Researcher: The target is gamma-glutamylcyclotransferase from Tetranychidae, possibly one domain of it: MSQNTIRYFCYGSNLLSDRIHVRLKSATVISNGTLDDYKLTFSGYSKLWKGATANIIPHQGSKVIGVIWSITYKDLEQLNLQEDGYRLIAVNINVDQGEVIECITYVQTNEEIQRGKDILGSQDGIPSTVYKGVIIKGAVEHKLPESYIEMIKTFKAIENVDCELAHLV

The starting nanobody, numbered sequentially along its chain, is: QVQLVESGGGLVQPGGSLRLSCAASGSSFRFLTIGWYRQAPGEQRESVASMSLNVIIKYADSVKGRFTISRDNAKNTVALQMNSLKPEDTAVYYCHARSNFNLKERDYWGQGTQVTVSS

Predicted complex (target, then binder):
Amino acid sequence: MSQNTIRYFCYGSNLLSDRIHVRLKSATVISNGTLDDYKLTFSGYSKLWKGATANIIPHQGSKVIGVIWSITYKDLEQLNLQEDGYRLIAVNINVDQGEVIECITYVQTNEEIQRGKDILGSQDGIPSTVYKGVIIKGAVEHKLPESYIEMIKTFKAIENVDCELAHLV
Amino acid sequence: QVQLVESGGGLVQPGGSLRLSCAASGSSFRFLTIGWYRQAPGEQRESVASMSLNVIIKYADSVKGRFTISRDNAKNTVALQMNSLKPEDTAVYYCHARSNFNLKERDYWGQGTQVTVSS
């Protein structure tokens, strides 16, 4: 592993290569991976995506599936400036043959979760159709398990007519 | 499960320079927020500099422009380069690490190293 790179586990819109490479041009895939005892959820609010955004919370027995990217520390600077409402944590990700890889990932702050409740009200926890579509497209691109992709498809979504990232789907 | 060992303290004249080093043992070094605190006689311990993931660097206002924190993930070390030292920089300097692994926060402290700035 290069001393100038770090492993980034993603489970949201950065699953899609066309999305992650907008800002993290040198990101390369290491592998798919699984985070045990966490659950994919949606919370907070993004003005860019017009709805809640992906988060992970502790939940015994559940798992989150995503992609491990190798990114430079310069890429991490860019990512960290843009992940307002998130904070970095370290996690152990399961990969092939029982191997475990240490990665960074993002989780929403409690303040951002509450901000989503305040802004979205009765639509709290509901992503936009575009945002959900980007996640699904990324999951398909990296051949995440079909059962996981089908689970993602079951989330409700807010139709939006004015998201400038609609071209990604 | 993280142990921190400081070195590099000593006596230096005002305007001089000193380099502190902190060796960390244990896994996950690159994911630690690691840095330096100091405590002068009769004062509260204060943060001097910290670094997360080589990219998120914070300095106390009193040391900005004079002190530089750096990290070597291959050697599991953090250094504090202290330039333009002043008598008010006299303190015991502590290496500190904070982990946020799996949403569980833990703090680790070194034993401290004395820095004395005096004519």

Modeller: Every structure and outcome here comes from prediction, and none from measurement.

Researcher: How does the design with Arg30Leu, Ser52Leu, Asn54Gly and Arg98Glu fare against the start?

Modeller: It is predicted to fare far better, and becomes the parent. In CDR1, Arg30 lay against target Met1 and hydrogen-bonded to the Thr5 backbone; Leu30 instead meets Ile6 and bonds through its own backbone to Glu102. In CDR2, Leu52 reaches target Leu88, where serine had no steady partner, while Gly54 gives up asparagine's contact with target Tyr73. CDR3 position 98 has no steady contact either way.

Binder Leu53 also gains target Ile6, while binder Ser28 loses its bond to target Glu102 and binder Phe31 leaves target Ile6 and Ala90. Covering hydrophobic side chains with leucines plausibly helps, but no substitution can be credited alone.

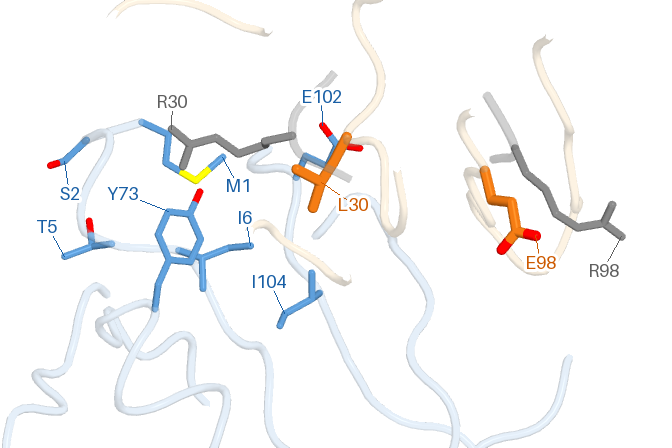
Arg30Leu and Arg98Glu with target Met1, Thr5, Ile6 and Glu102; old side chains are gray, new ones orange and target residues blue. Throughout, dashed lines are the polar contacts of just the one model drawn; the text goes by what most predictions agree on, which may be fewer bonds.

Researcher: Is Phe29Glu, Leu32Ser, Leu52Tyr and Leu103Ser an upgrade?

Modeller: No, a large predicted downgrade, so the parent stays. Binder Leu32 and Leu52 rest on target Leu88, and CDR3's Leu103 on target Tyr38, Pro58 and Ile89. The variant has no reliable placement, so its contacts are unknown, but small polar serines probably cover these hydrophobic surfaces poorly.

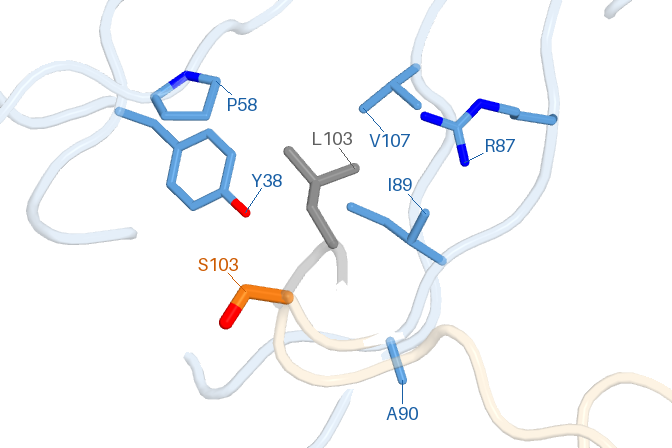
Leu103Ser on the parent's pose, with target Tyr38, Pro58 and Ile89.

Researcher: After Phe29His, Leu53Val and Asn100Pro, does the nanobody bind more or less avidly?

Modeller: Much less avidly, the prediction suggests, with no convincing pose. The parent's Leu53 nestles among target Ile6, Leu76, Leu88 and Ile104, which shorter valine may not span. Its Asn100 touches target Ile89 and forms a backbone hydrogen bond with Ala90, which proline, lacking an amide hydrogen, could disturb.

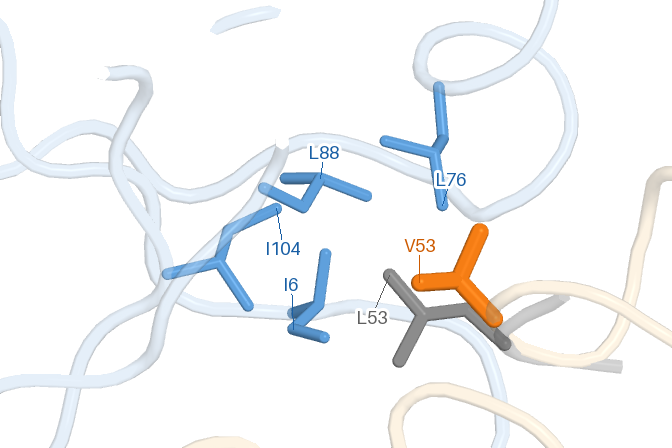
Leu53Val on the parent's pose, with target Ile6, Leu76, Leu88 and Ile104.

Researcher: I'm deciding whether to order Leu32Ile, Leu53Thr, Phe101Leu and Asn102Ser. Does it bind better or worse?

Modeller: Worse; predicted binding drops sharply and the placement is uncertain. Threonine would bring a hydroxyl into Leu53's hydrophobic surroundings. In the parent's CDR3, Phe101 lies along target Ala90, Val91 and Asn92, and Asn102 hydrogen-bonds to target Tyr38 and, backbone to backbone, Ala90. Smaller replacements may fall short of those side-chain contacts.

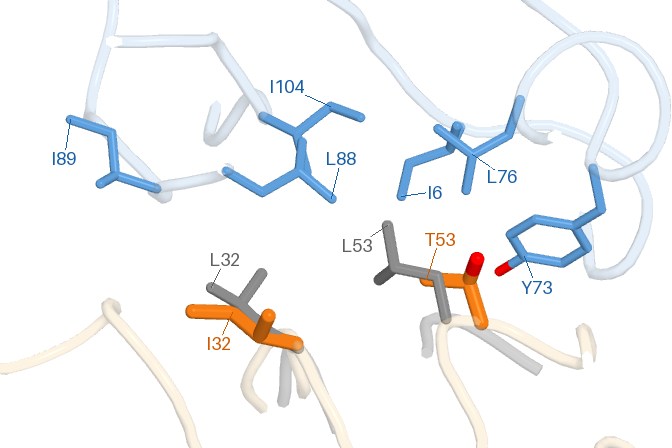
Leu53Thr and Leu32Ile on the parent's pose, with target Leu76, Leu88 and Ile104.

Researcher: How does Phe29Leu, Leu53Gly and Asn102Tyr compare with the parent?

Modeller: It fares far worse in the prediction, without settling on the target. Binder Phe29 only grazes target Glu102, so I suspect the other changes more. Glycine removes Leu53's whole side chain, and tyrosine may not reproduce asparagine's bond to target Tyr38.

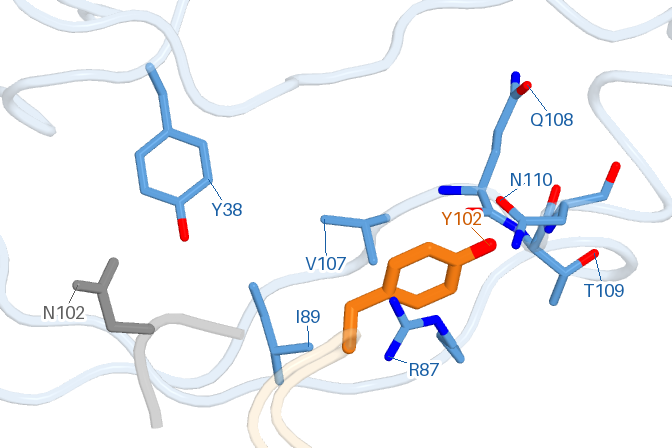
Asn102Tyr on the parent's pose, with target Tyr38, Arg87 and Ile89.

Researcher: Would Phe29Leu, Leu32Ile, Ile56Leu and Leu103Tyr be an upgrade?

Modeller: No, a steep computed downgrade, with no trustworthy pose. Binder Ile56 sits against target Asn80, and both it and Leu32 merely change branching. Tyrosine adds a bulky ring where Leu103 meets target Tyr38, Pro58 and Ile89. Shape may therefore matter as well as hydrophobicity.

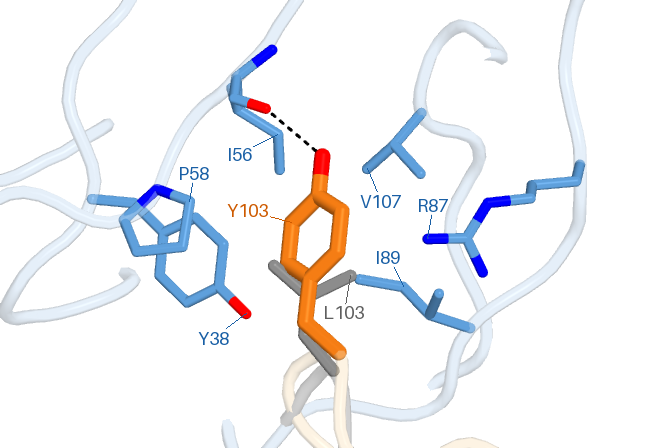
Leu103Tyr with target Tyr38, Pro58 and Ile89.

Researcher: Is binding more or less avid after Leu32Tyr, Leu53Phe, Phe101Ile and Leu103Pro?

Modeller: Far less avid, as modelled, and the new contacts are unclear. Rings replace two binder leucines that touch target Leu88, while proline constrains CDR3. Since smaller residues at binder position 53 also accompany losses, leucine may be a particularly close fit.

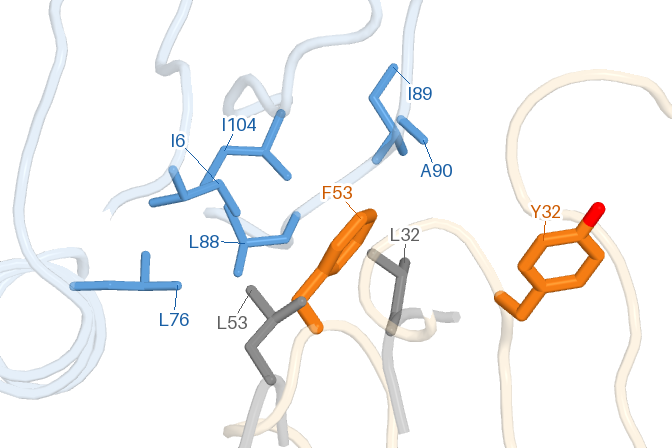
Leu53Phe and Leu32Tyr with target Ile6, Leu76, Leu88 and Ile104.

Researcher: Before I order Leu30Gly, Leu52Gly and Phe101Gly, is it better or worse?

Modeller: Much worse by prediction, with no dependable pose. It strips away side chains that meet target Ile6, Leu88 and the Ala90 to Asn92 stretch. Glycines may also loosen all three loops.

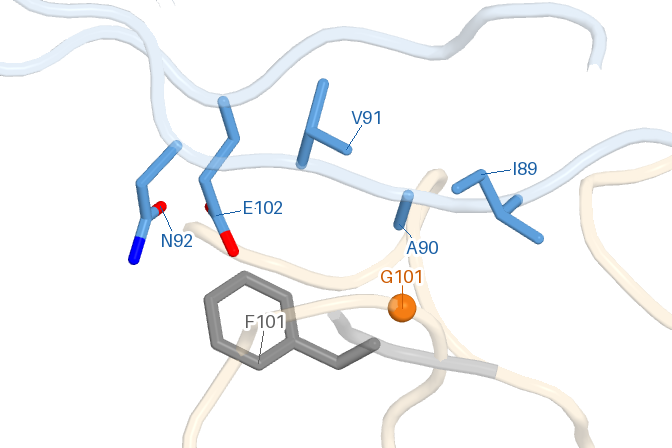
Phe101Gly with target Ala90, Val91 and Asn92.

Researcher: How does Phe31Leu, Ile34Met and Lys104Arg fare?

Modeller: It is predicted to fare better, and becomes the new parent. None of these binder positions touches the target steadily, before or after. Elsewhere, framework Asn73 regains a hydrogen bond to target Tyr73 that the starting design had. The loops may be supported differently, but the contacts don't say why these substitutions help.

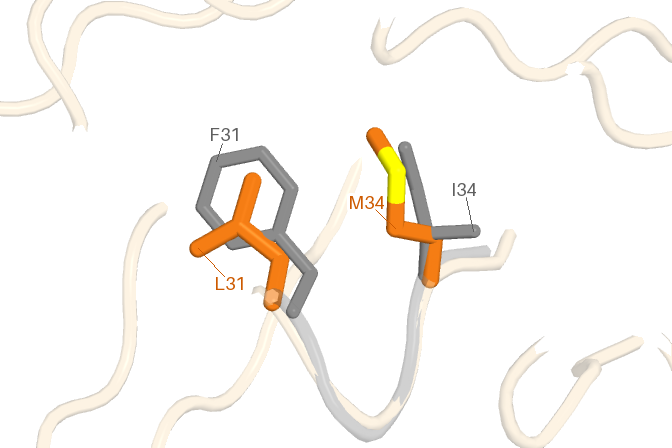
Phe31Leu and Ile34Met, with no target residue close enough to draw.

Researcher: Is Phe29Tyr, Leu52Glu, Phe101Ile and Leu103Pro an upgrade on that parent?

Modeller: No, a major predicted downgrade, and the model cannot place it confidently. Glutamate would put a charge where binder Leu52 meets target Leu88, which is probably costly. Two hydrophobic CDR3 contacts are reshaped at the same time.

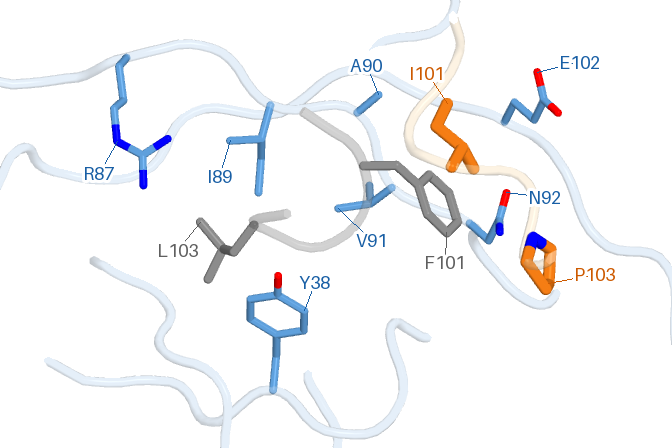
Phe101Ile and Leu103Pro with target Tyr38, Ile89, Ala90 and Val91.

Researcher: With Leu53Val, Phe101Tyr, Asn102Thr and Leu103Val, is binding more or less avid?

Modeller: Much less avid, it seems from the prediction, which finds no firm pose. The parent's Leu53 now contacts target Ile6, Tyr73, Leu76 and Ile104. Each substitution is modest, but valines shorten two well-connected leucines, and small mismatches may add up.

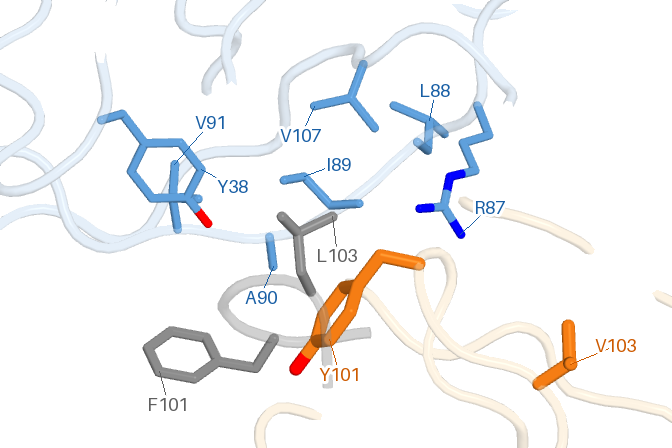
Phe101Tyr and Leu103Val on the parent's pose, with target Tyr38, Ile89, Ala90 and Val91.

Researcher: If I order Leu52Met, Gly54Tyr, Val55Ala and Asn102Ser, should I expect better or worse binding?

Modeller: Worse; computed binding falls heavily and the pose is unresolved. Binder Val55 leans on the target helix at Tyr73, Leu76 and Glu77, which alanine would cover less well. Gly54 just brushes target Tyr73, and a ring there might crowd it or alter the CDR2 turn.

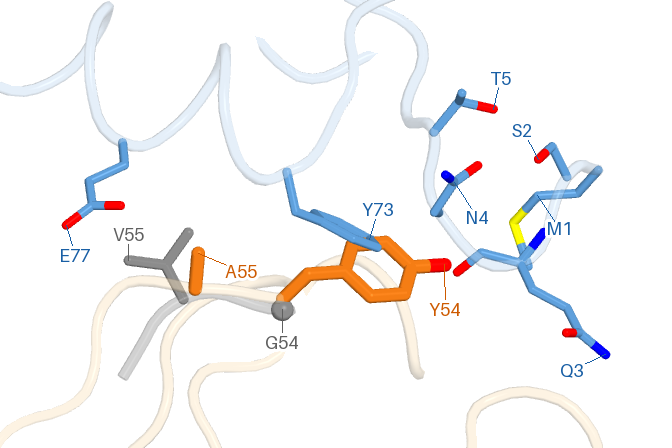
Val55Ala and Gly54Tyr on the parent's pose, with target Tyr73 and Glu77.

Researcher: How does Ser28Gly, Leu32Gly, Asn100Ser and Leu103Met fare against the parent?

Modeller: Far worse in the model, with no credible placement. Binder Ser28 has no steady partner, but Leu32, Asn100 and Leu103 all meet target Ile89. Changing them together probably undoes the packing around it.

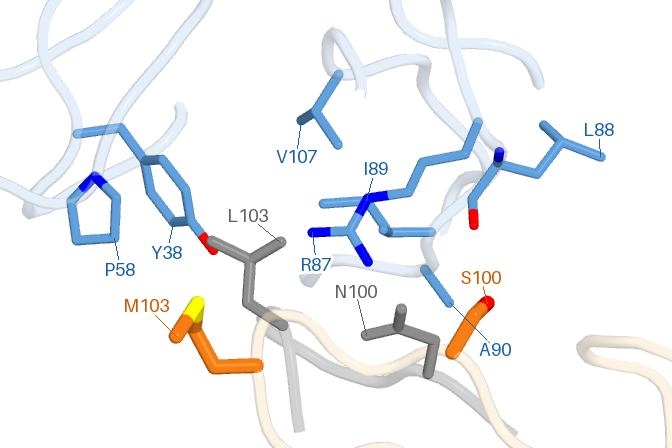
Leu103Met and Asn100Ser on the parent's pose, with target Tyr38, Pro58 and Ile89.

Researcher: Does Gly54Ala, Asn102Phe, Leu103Tyr and Glu105Asp count as an upgrade?

Modeller: No, it is a large predicted downgrade, leaving the pose in doubt. Phenylalanine's side chain cannot hydrogen-bond to target Tyr38. Binder Glu105 forms a salt bridge with target Arg87, and aspartate keeps the charge but may lack the reach.

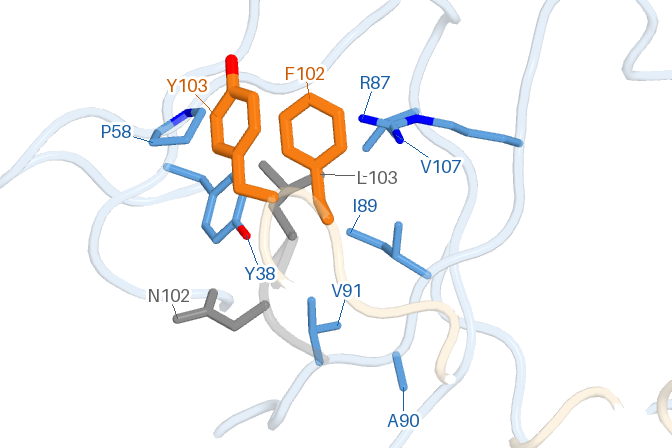
Asn102Phe and Leu103Tyr on the parent's pose, with target Tyr38, Pro58 and Ile89.

Researcher: After Ser28Thr, Leu53Pro and Phe101Leu, does it bind more or less avidly?

Modeller: Far less avidly, by prediction, and no clear pose emerges. Proline would shrink Leu53's hydrophobic contact and could distort CDR2. Leucine lacks the flat ring that binder Phe101 lays along the target strand.

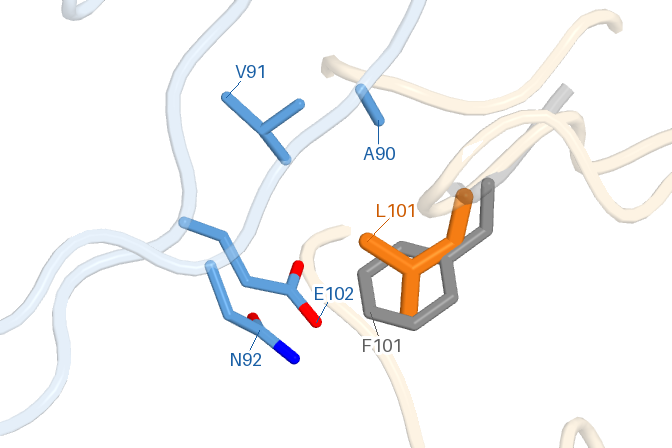
Phe101Leu with target Ala90, Val91 and Asn92.

Researcher: I'm considering ordering Leu32Phe, Gly54Arg, Phe101Gln and Leu103Ile. Better or worse?

Modeller: Worse; predicted binding drops steeply, without a reliable placement. Phenylalanine may crowd target Leu88 and Ile89, and arginine adds bulk and charge near target Tyr73. Polar glutamine probably suits target Ala90 and Val91 poorly, though the causes cannot be separated.

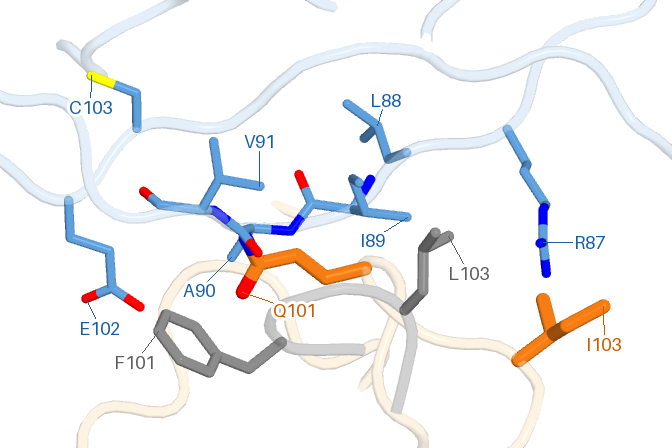
Phe101Gln and Leu103Ile on the parent's pose, with target Ile89, Ala90 and Val91.

Researcher: Which design is best overall?

Modeller: The one carrying Arg30Leu, Phe31Leu, Ile34Met, Ser52Leu, Asn54Gly, Arg98Glu and Lys104Arg. It is predicted to bind far better than the start, with moderate confidence in its interface.

Its sequence is: QVQLVESGGGLVQPGGSLRLSCAASGSSFLLLTMGWYRQAPGEQRESVASMLLGVIIKYADSVKGRFTISRDNAKNTVALQMNSLKPEDTAVYYCHAESNFNLRERDYWGQGTQVTVSS

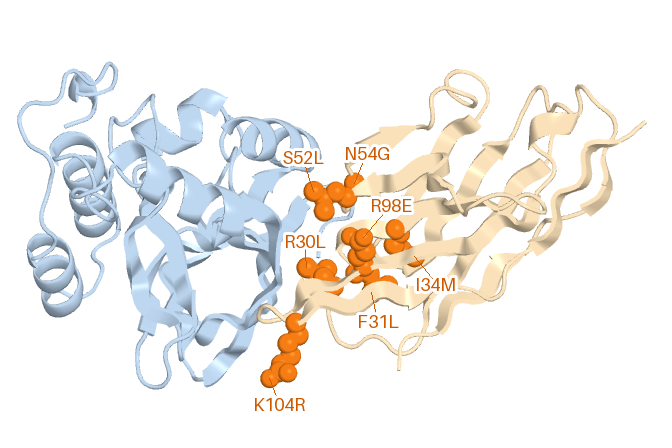
The final complex, with the target pale blue, the binder pale orange and side chains differing from the start as orange spheres.

Researcher: What does this target want from a binder?

Modeller: The predictions favor closely fitted hydrophobic side chains. Binder Leu32 and Leu52 cover target Leu88, while binder Leu53 and Val55 fit the patch formed by target Ile6, Tyr73, Leu76 and Ile104. In CDR3, they favor Phe101 along target Ala90 to Asn92, and Leu103 against target Tyr38, Pro58 and Ile89.

Polar contacts complete the modelled fit. Binder Asn100 and Asn102 pair their backbones with target Ala90, and the Leu30 backbone bonds to target Glu102. Binder Asn102 also bonds to target Tyr38, binder Asn73 to target Tyr73, and binder Glu105 to target Arg87.

The predictions argue against shrinking, enlarging or adding polarity to the hydrophobic anchors, and against placing proline or glycine there. Even conservative swaps appear in much weaker predicted binders, but substitutions always come in groups, so each position's preference remains an inference.